# A nanobody against Sm D2, one swap at a time

The surface covered by this nanobody lies mostly on the β-strands of small nuclear ribonucleoprotein Sm D2. It combines exposed leucines and a methionine with lysines and an aspartate, and extends to the chain's C-terminal tail.

Target sequence: MSQYAHVPKSELDEAQIRELEEYEISQGPLSVLQQSVRNSSQVLISLRNNKKLLARVKAFDRHCNMVLENVKEMWTETPKGKGKKPVNKDRFISKMFLRGDSVILVLRNAA

Starting nanobody: QVKLEESGGGLVQAGGSLRLSCAASGSTVSDYVVGWFRQAPGKEREFVADISGGSGNTYYADSVKGRFTIYRDNYKNTVYLQMNSLKPEDTAVYYCNALDFPPEKFYWGQGTQVTVSS

Every structure and every effect on binding described here was computed, not measured, and each verdict reflects how a prediction model rated the interface. Each design was compared with the reference, the best design up to that point. Numbering runs sequentially along each chain rather than following an antibody scheme, and all swaps are in the nanobody.

## F106Q

Phe106 in CDR3 rested against the target's Leu44, Leu54, Leu107 and Asn109. Glutamine there was predicted to destabilize the complex severely. No reliable pose emerged, probably because a polar amide is a poor cover for a cluster of leucines.

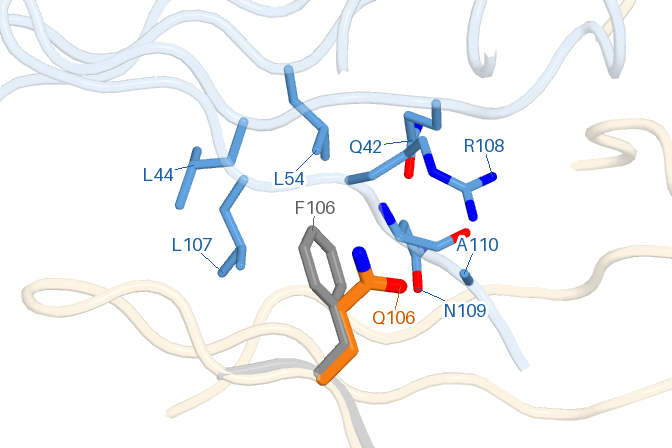
F106Q laid onto the reference pose near target Leu44, Leu54, Leu107 and Asn109, with the old side chain gray, the new one orange and target residues blue. In every panel, a dashed line is a polar contact in that particular model; some don't hold up in repeat predictions, and the text doesn't count them.

## N97Y

Asn97 in CDR3 formed a hydrogen bond with target Asn109. The tyrosine design ranked far lower and could not be placed with confidence. The ring may have been too large for a site that suited a short amide.

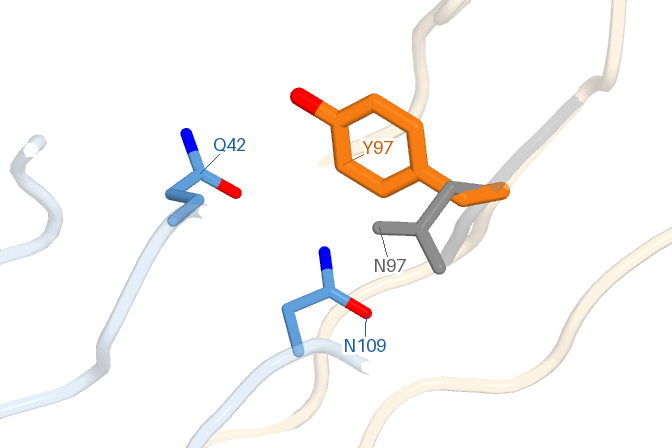
N97Y laid onto the reference pose, with target Gln42 and Asn109.

## N57G

Asn57 in CDR2 lay against target Asp90 and hydrogen-bonded to it. Glycine was inferior by the score. It only grazed target Lys72, and losing the bond to Asp90 is the likely cost.

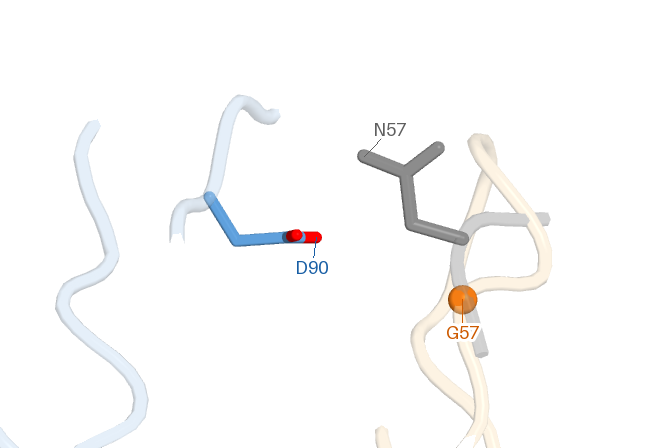
N57G beside target Asp90.

## D50Y+F101Y

Asp50 in CDR2 made a salt bridge with target Lys72, while Phe101 in CDR3 touched target Lys52 and Met74. The double swap ranked far lower, with no dependable pose. Removing the charge pair is a plausible cause, but this design could not separate the two swaps.

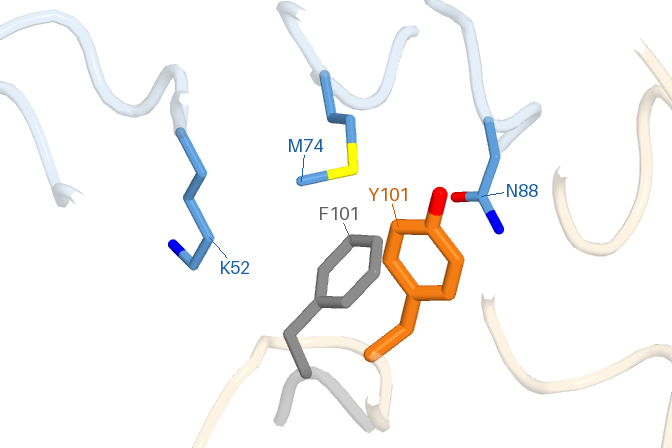
F101Y laid onto the reference pose, with target Lys52, Met74 and Asn88.

## F101W

Here Phe101, the neighbor of target Lys52 and Met74, was changed alone. Tryptophan was predicted to stabilize the complex, and this design became the reference. The indole kept both contacts and reached target Trp75 and Asn88, suggesting that the larger ring covered surface previously left open.

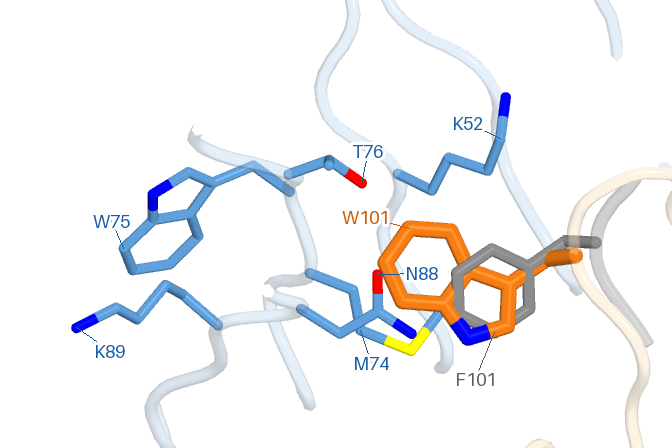
F101W among target Lys52, Met74, Trp75 and Asn88.

## Y59I

Tyr59 in CDR2 leaned on target Phe92. Isoleucine ranked about level with the reference and was not kept. It touched target Asn70, Lys72 and Phe92, while the nanobody's Trp101 lost contact with target Lys52. These changes may have offset each other.

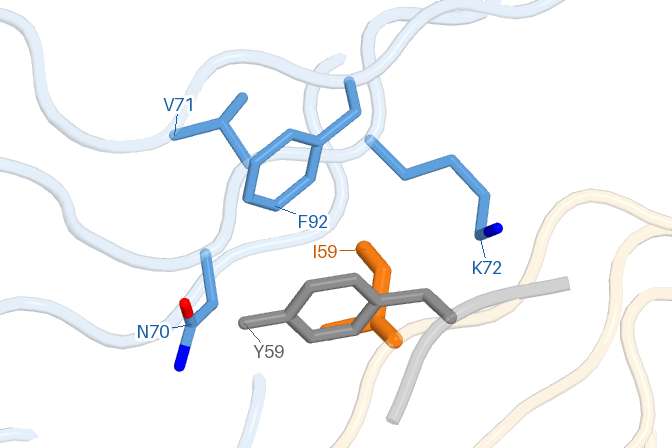
Y59I with target Asn70, Lys72 and Phe92.

## L99V+W101F

Leu99 in CDR3 spanned target Leu44 and Leu54, and Trp101 covered target Lys52, Met74, Trp75 and Asn88. The pair of swaps was far inferior by the score.

Val99 reached only Leu54, and Phe101 met Met74, Asn88 and Asp90. The nanobody's Asn97 lost its bond to target Asn109, and its Glu104 no longer lay against Leu44 and Lys52. New contacts from nanobody Val33 and Pro103 apparently did not compensate for shrinking two side chains.

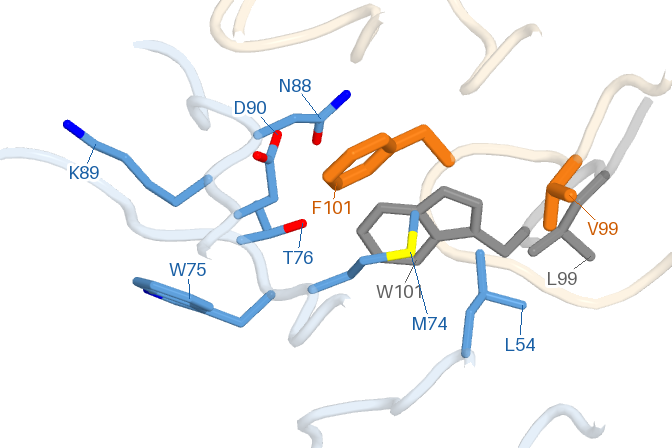
W101F and L99V with target Leu54, Met74, Asn88 and Asp90.

## V33F

Val33 in CDR1 touched target Lys72. Phenylalanine left the ranking essentially unchanged and was not adopted. It added contacts with target Met74 and Asp90, but nanobody Ser52 lost its hydrogen bond to Lys72, perhaps an even trade.

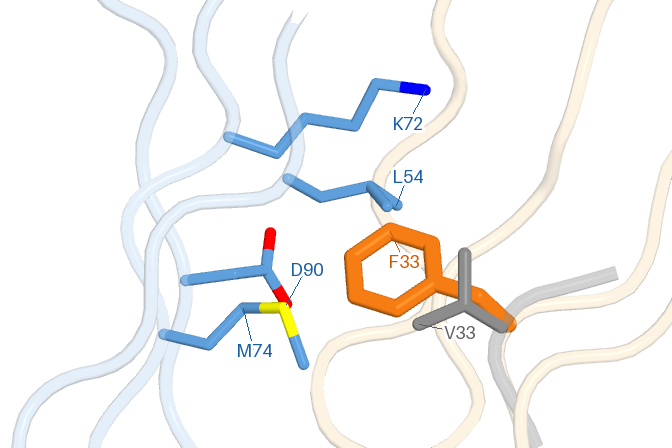
V33F with target Lys72, Met74 and Asp90.

## L99V

Leu99, lying across target Leu44 and Leu54, was now swapped by itself. The design ranked lower. Valine retained only Leu54, and nanobody Glu104 also lost Leu44. Trp101 exchanged target Lys52 and Trp75 for Lys89, Asp90 and a hydrogen bond to Asn88. Leucine's extra length seemed to help hold CDR3 in position.

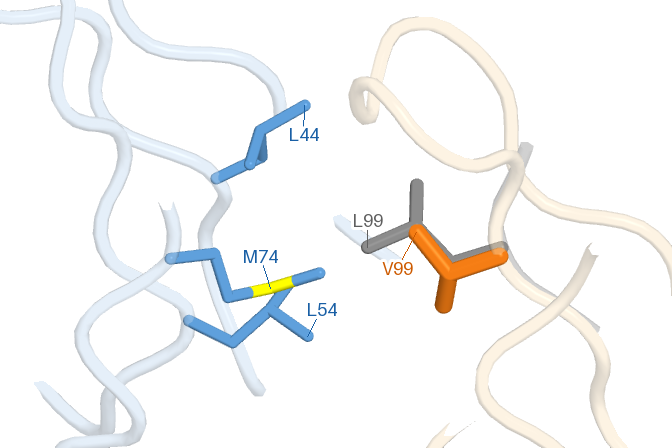
L99V with target Leu44, Leu54 and Met74.

## D50K

Asp50 was the salt-bridge partner of target Lys72. Lysine in its place was predicted to destabilize the complex greatly. The model found no convincing pose, consistent with an attraction having become a repulsion.

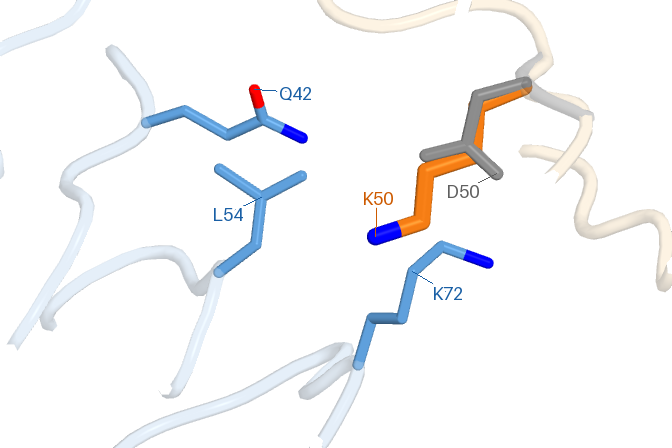
D50K laid onto the reference pose, with target Gln42, Leu54 and Lys72.

## D50L

The same Asp50, paired with target Lys72, was next replaced by leucine. This design ranked far lower and also lacked a trustworthy pose. Since leucine is uncharged, repulsion alone could not explain the results at this position; the carboxylate itself appeared to matter.

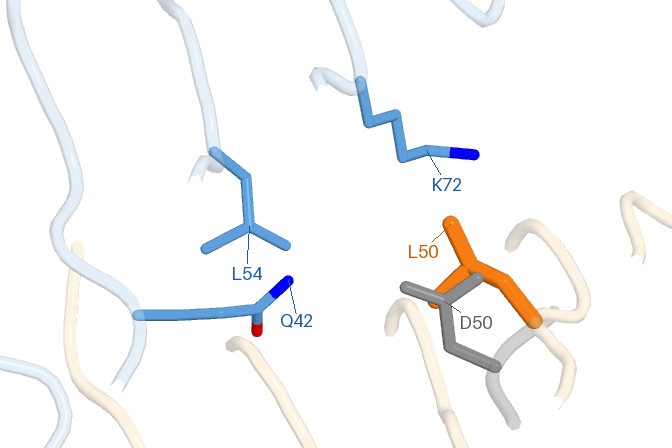
D50L with target Gln42, Leu54 and Lys72.

## N57R

Asn57 supplied a hydrogen bond to target Asp90. Arginine was inferior by the score. Despite its complementary charge, it only brushed Asp90, and nanobody Glu44 lost contact with target Asn39. As with glycine, the result suggests that asparagine had the appropriate length for this bond.

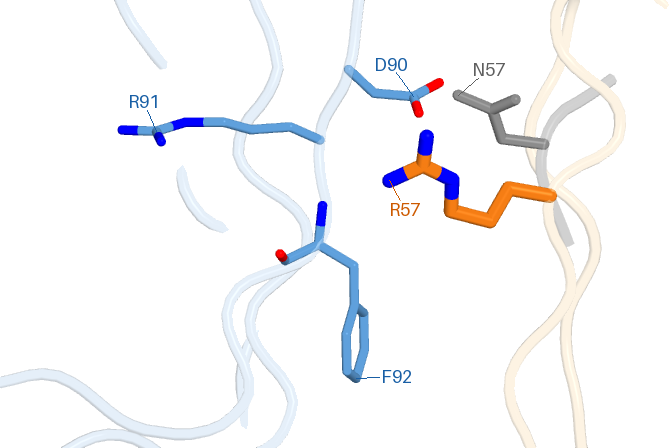
N57R with target Asp90, Arg91 and Phe92.

## G53H+Y59I

In CDR2, Gly53 had no lasting contact with the target, and Tyr59 rested on target Phe92. Together the swaps ranked lower. Ile59 touched target Lys72 and Phe92, while His53 met target Asn88, which Trp101 no longer reached. Y59I alone had been neutral, so the histidine or the combination was probably responsible, possibly through competition with Trp101.

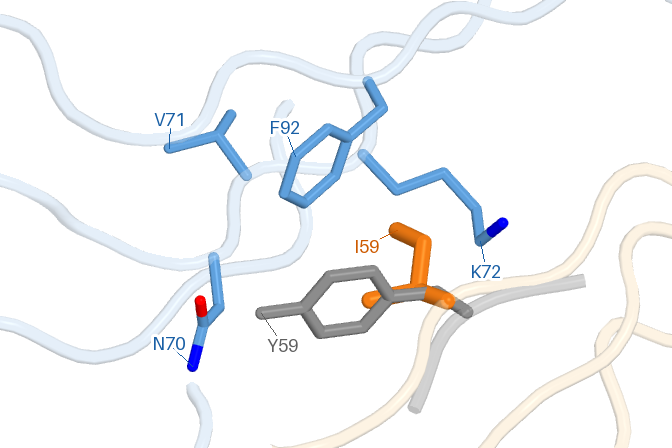
Y59I with target Asn70, Lys72 and Phe92.

## L99R

Leu99 covered the nonpolar side chains of target Leu44 and Leu54. Arginine was predicted to destabilize the complex sharply, and no credible pose was obtained. A long, positively charged side chain was probably ill suited to leucines with target Lys72 nearby.

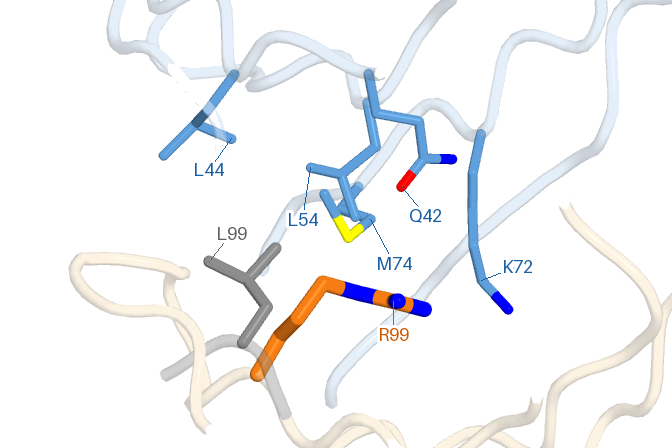
L99R laid onto the reference pose, with target Leu44, Leu54, Lys72 and Met74.

## S52H+W101F

Ser52 in CDR2 hydrogen-bonded to target Lys72 and Asp90, and Trp101 lay on target Lys52, Met74, Trp75 and Asn88. This design was superior by the score and became the reference.

His52 pressed against Lys72, Met74 and Asp90, while Phe101 kept only Lys52 and Met74, and nanobody Val33 lost Lys72. Because W101F restored the original residue, the design differed from the start only by S52H, so the gain can be assigned to histidine. Its ring presumably offered packing worth more than serine's hydrogen bonds.

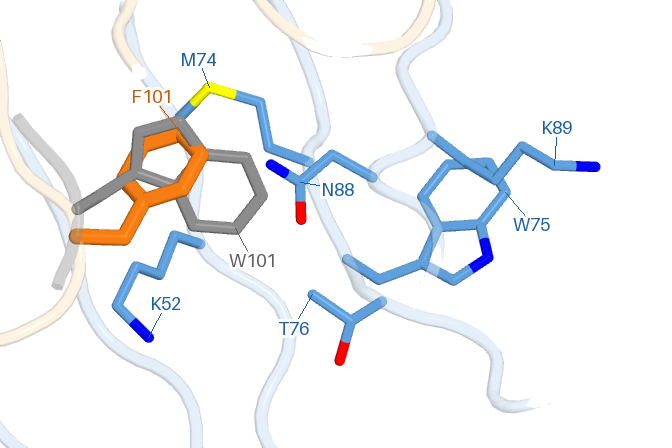
W101F with target Lys52, Met74, Trp75 and Asn88.

## F101W with His52 present

Phe101 again touched just Lys52 and Met74 of the target. The tryptophan design ranked higher and took over as the reference, carrying His52 with it. The indole regained target Trp75 and Asn88, indicating that its wider coverage was compatible with the histidine.

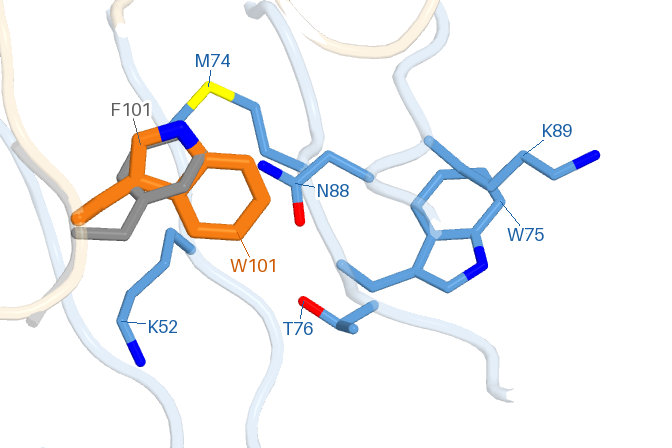
F101W with target Lys52, Met74, Trp75 and Asn88.

## V33F with His52 present

Val33 now made only glancing contact with target Leu54 and Met74. Phenylalanine was far inferior by the score, and the reference stood.

Phe33 touched target Lys72, Met74 and Asp90, the same residues that His52 had covered. His52 gained a hydrogen bond to Asp90 but lost Met74, Asn57 no longer packed against Asp90, and Leu99 lost target Leu44. A ring tolerated alongside serine probably crowded the larger histidine.

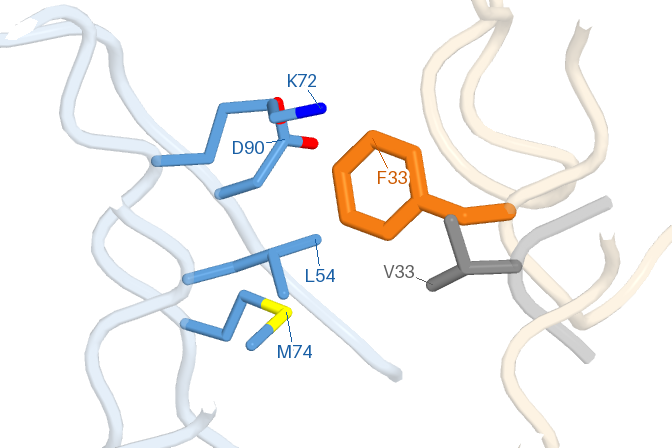
V33F with target Leu54, Lys72, Met74 and Asp90.

## The resulting design

The best design overall was S52H+F101W. It ranked far higher than the starting nanobody, and its predicted interface was confident.

Final nanobody: QVKLEESGGGLVQAGGSLRLSCAASGSTVSDYVVGWFRQAPGKEREFVADIHGGSGNTYYADSVKGRFTIYRDNYKNTVYLQMNSLKPEDTAVYYCNALDWPPEKFYWGQGTQVTVSS

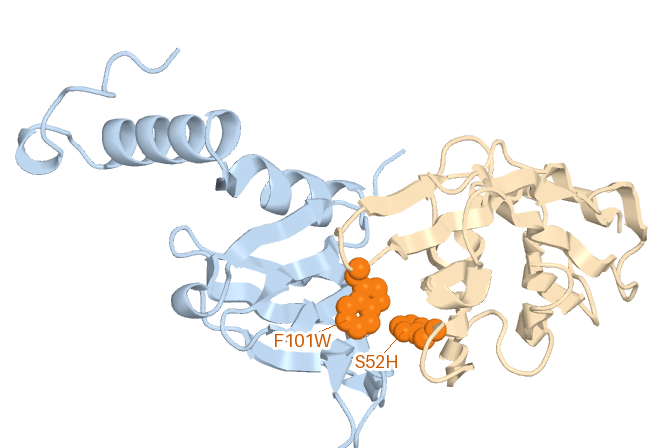
The final complex, with the target pale blue, the nanobody pale orange and the side chains changed from the start as orange spheres.

## What this target wants from a binder

The predictions favored nonpolar cover for the target's leucines: Phe106 over Leu44, Leu54 and Leu107, and Leu99 across Leu44 and Leu54. They also favored specific polar partners, with Asp50 opposite target Lys72, Asn57 at target Asp90 and Asn97 at target Asn109. The nanobody's Glu104 salt bridge to target Lys52 and its Trp108 contacts with the target's tail were present at both start and finish, but were never tested by a swap.

The predicted gains came from larger rings around target Met74, namely histidine at nanobody position 52 and tryptophan at 101. Position 59 accepted either tyrosine or isoleucine. The predictions argued against removing the acid at 50, putting polar or charged groups on the leucines, shortening Leu99, enlarging Asn97, replacing Asn57 with glycine or arginine, and adding a ring at 33 once His52 occupied the neighboring space.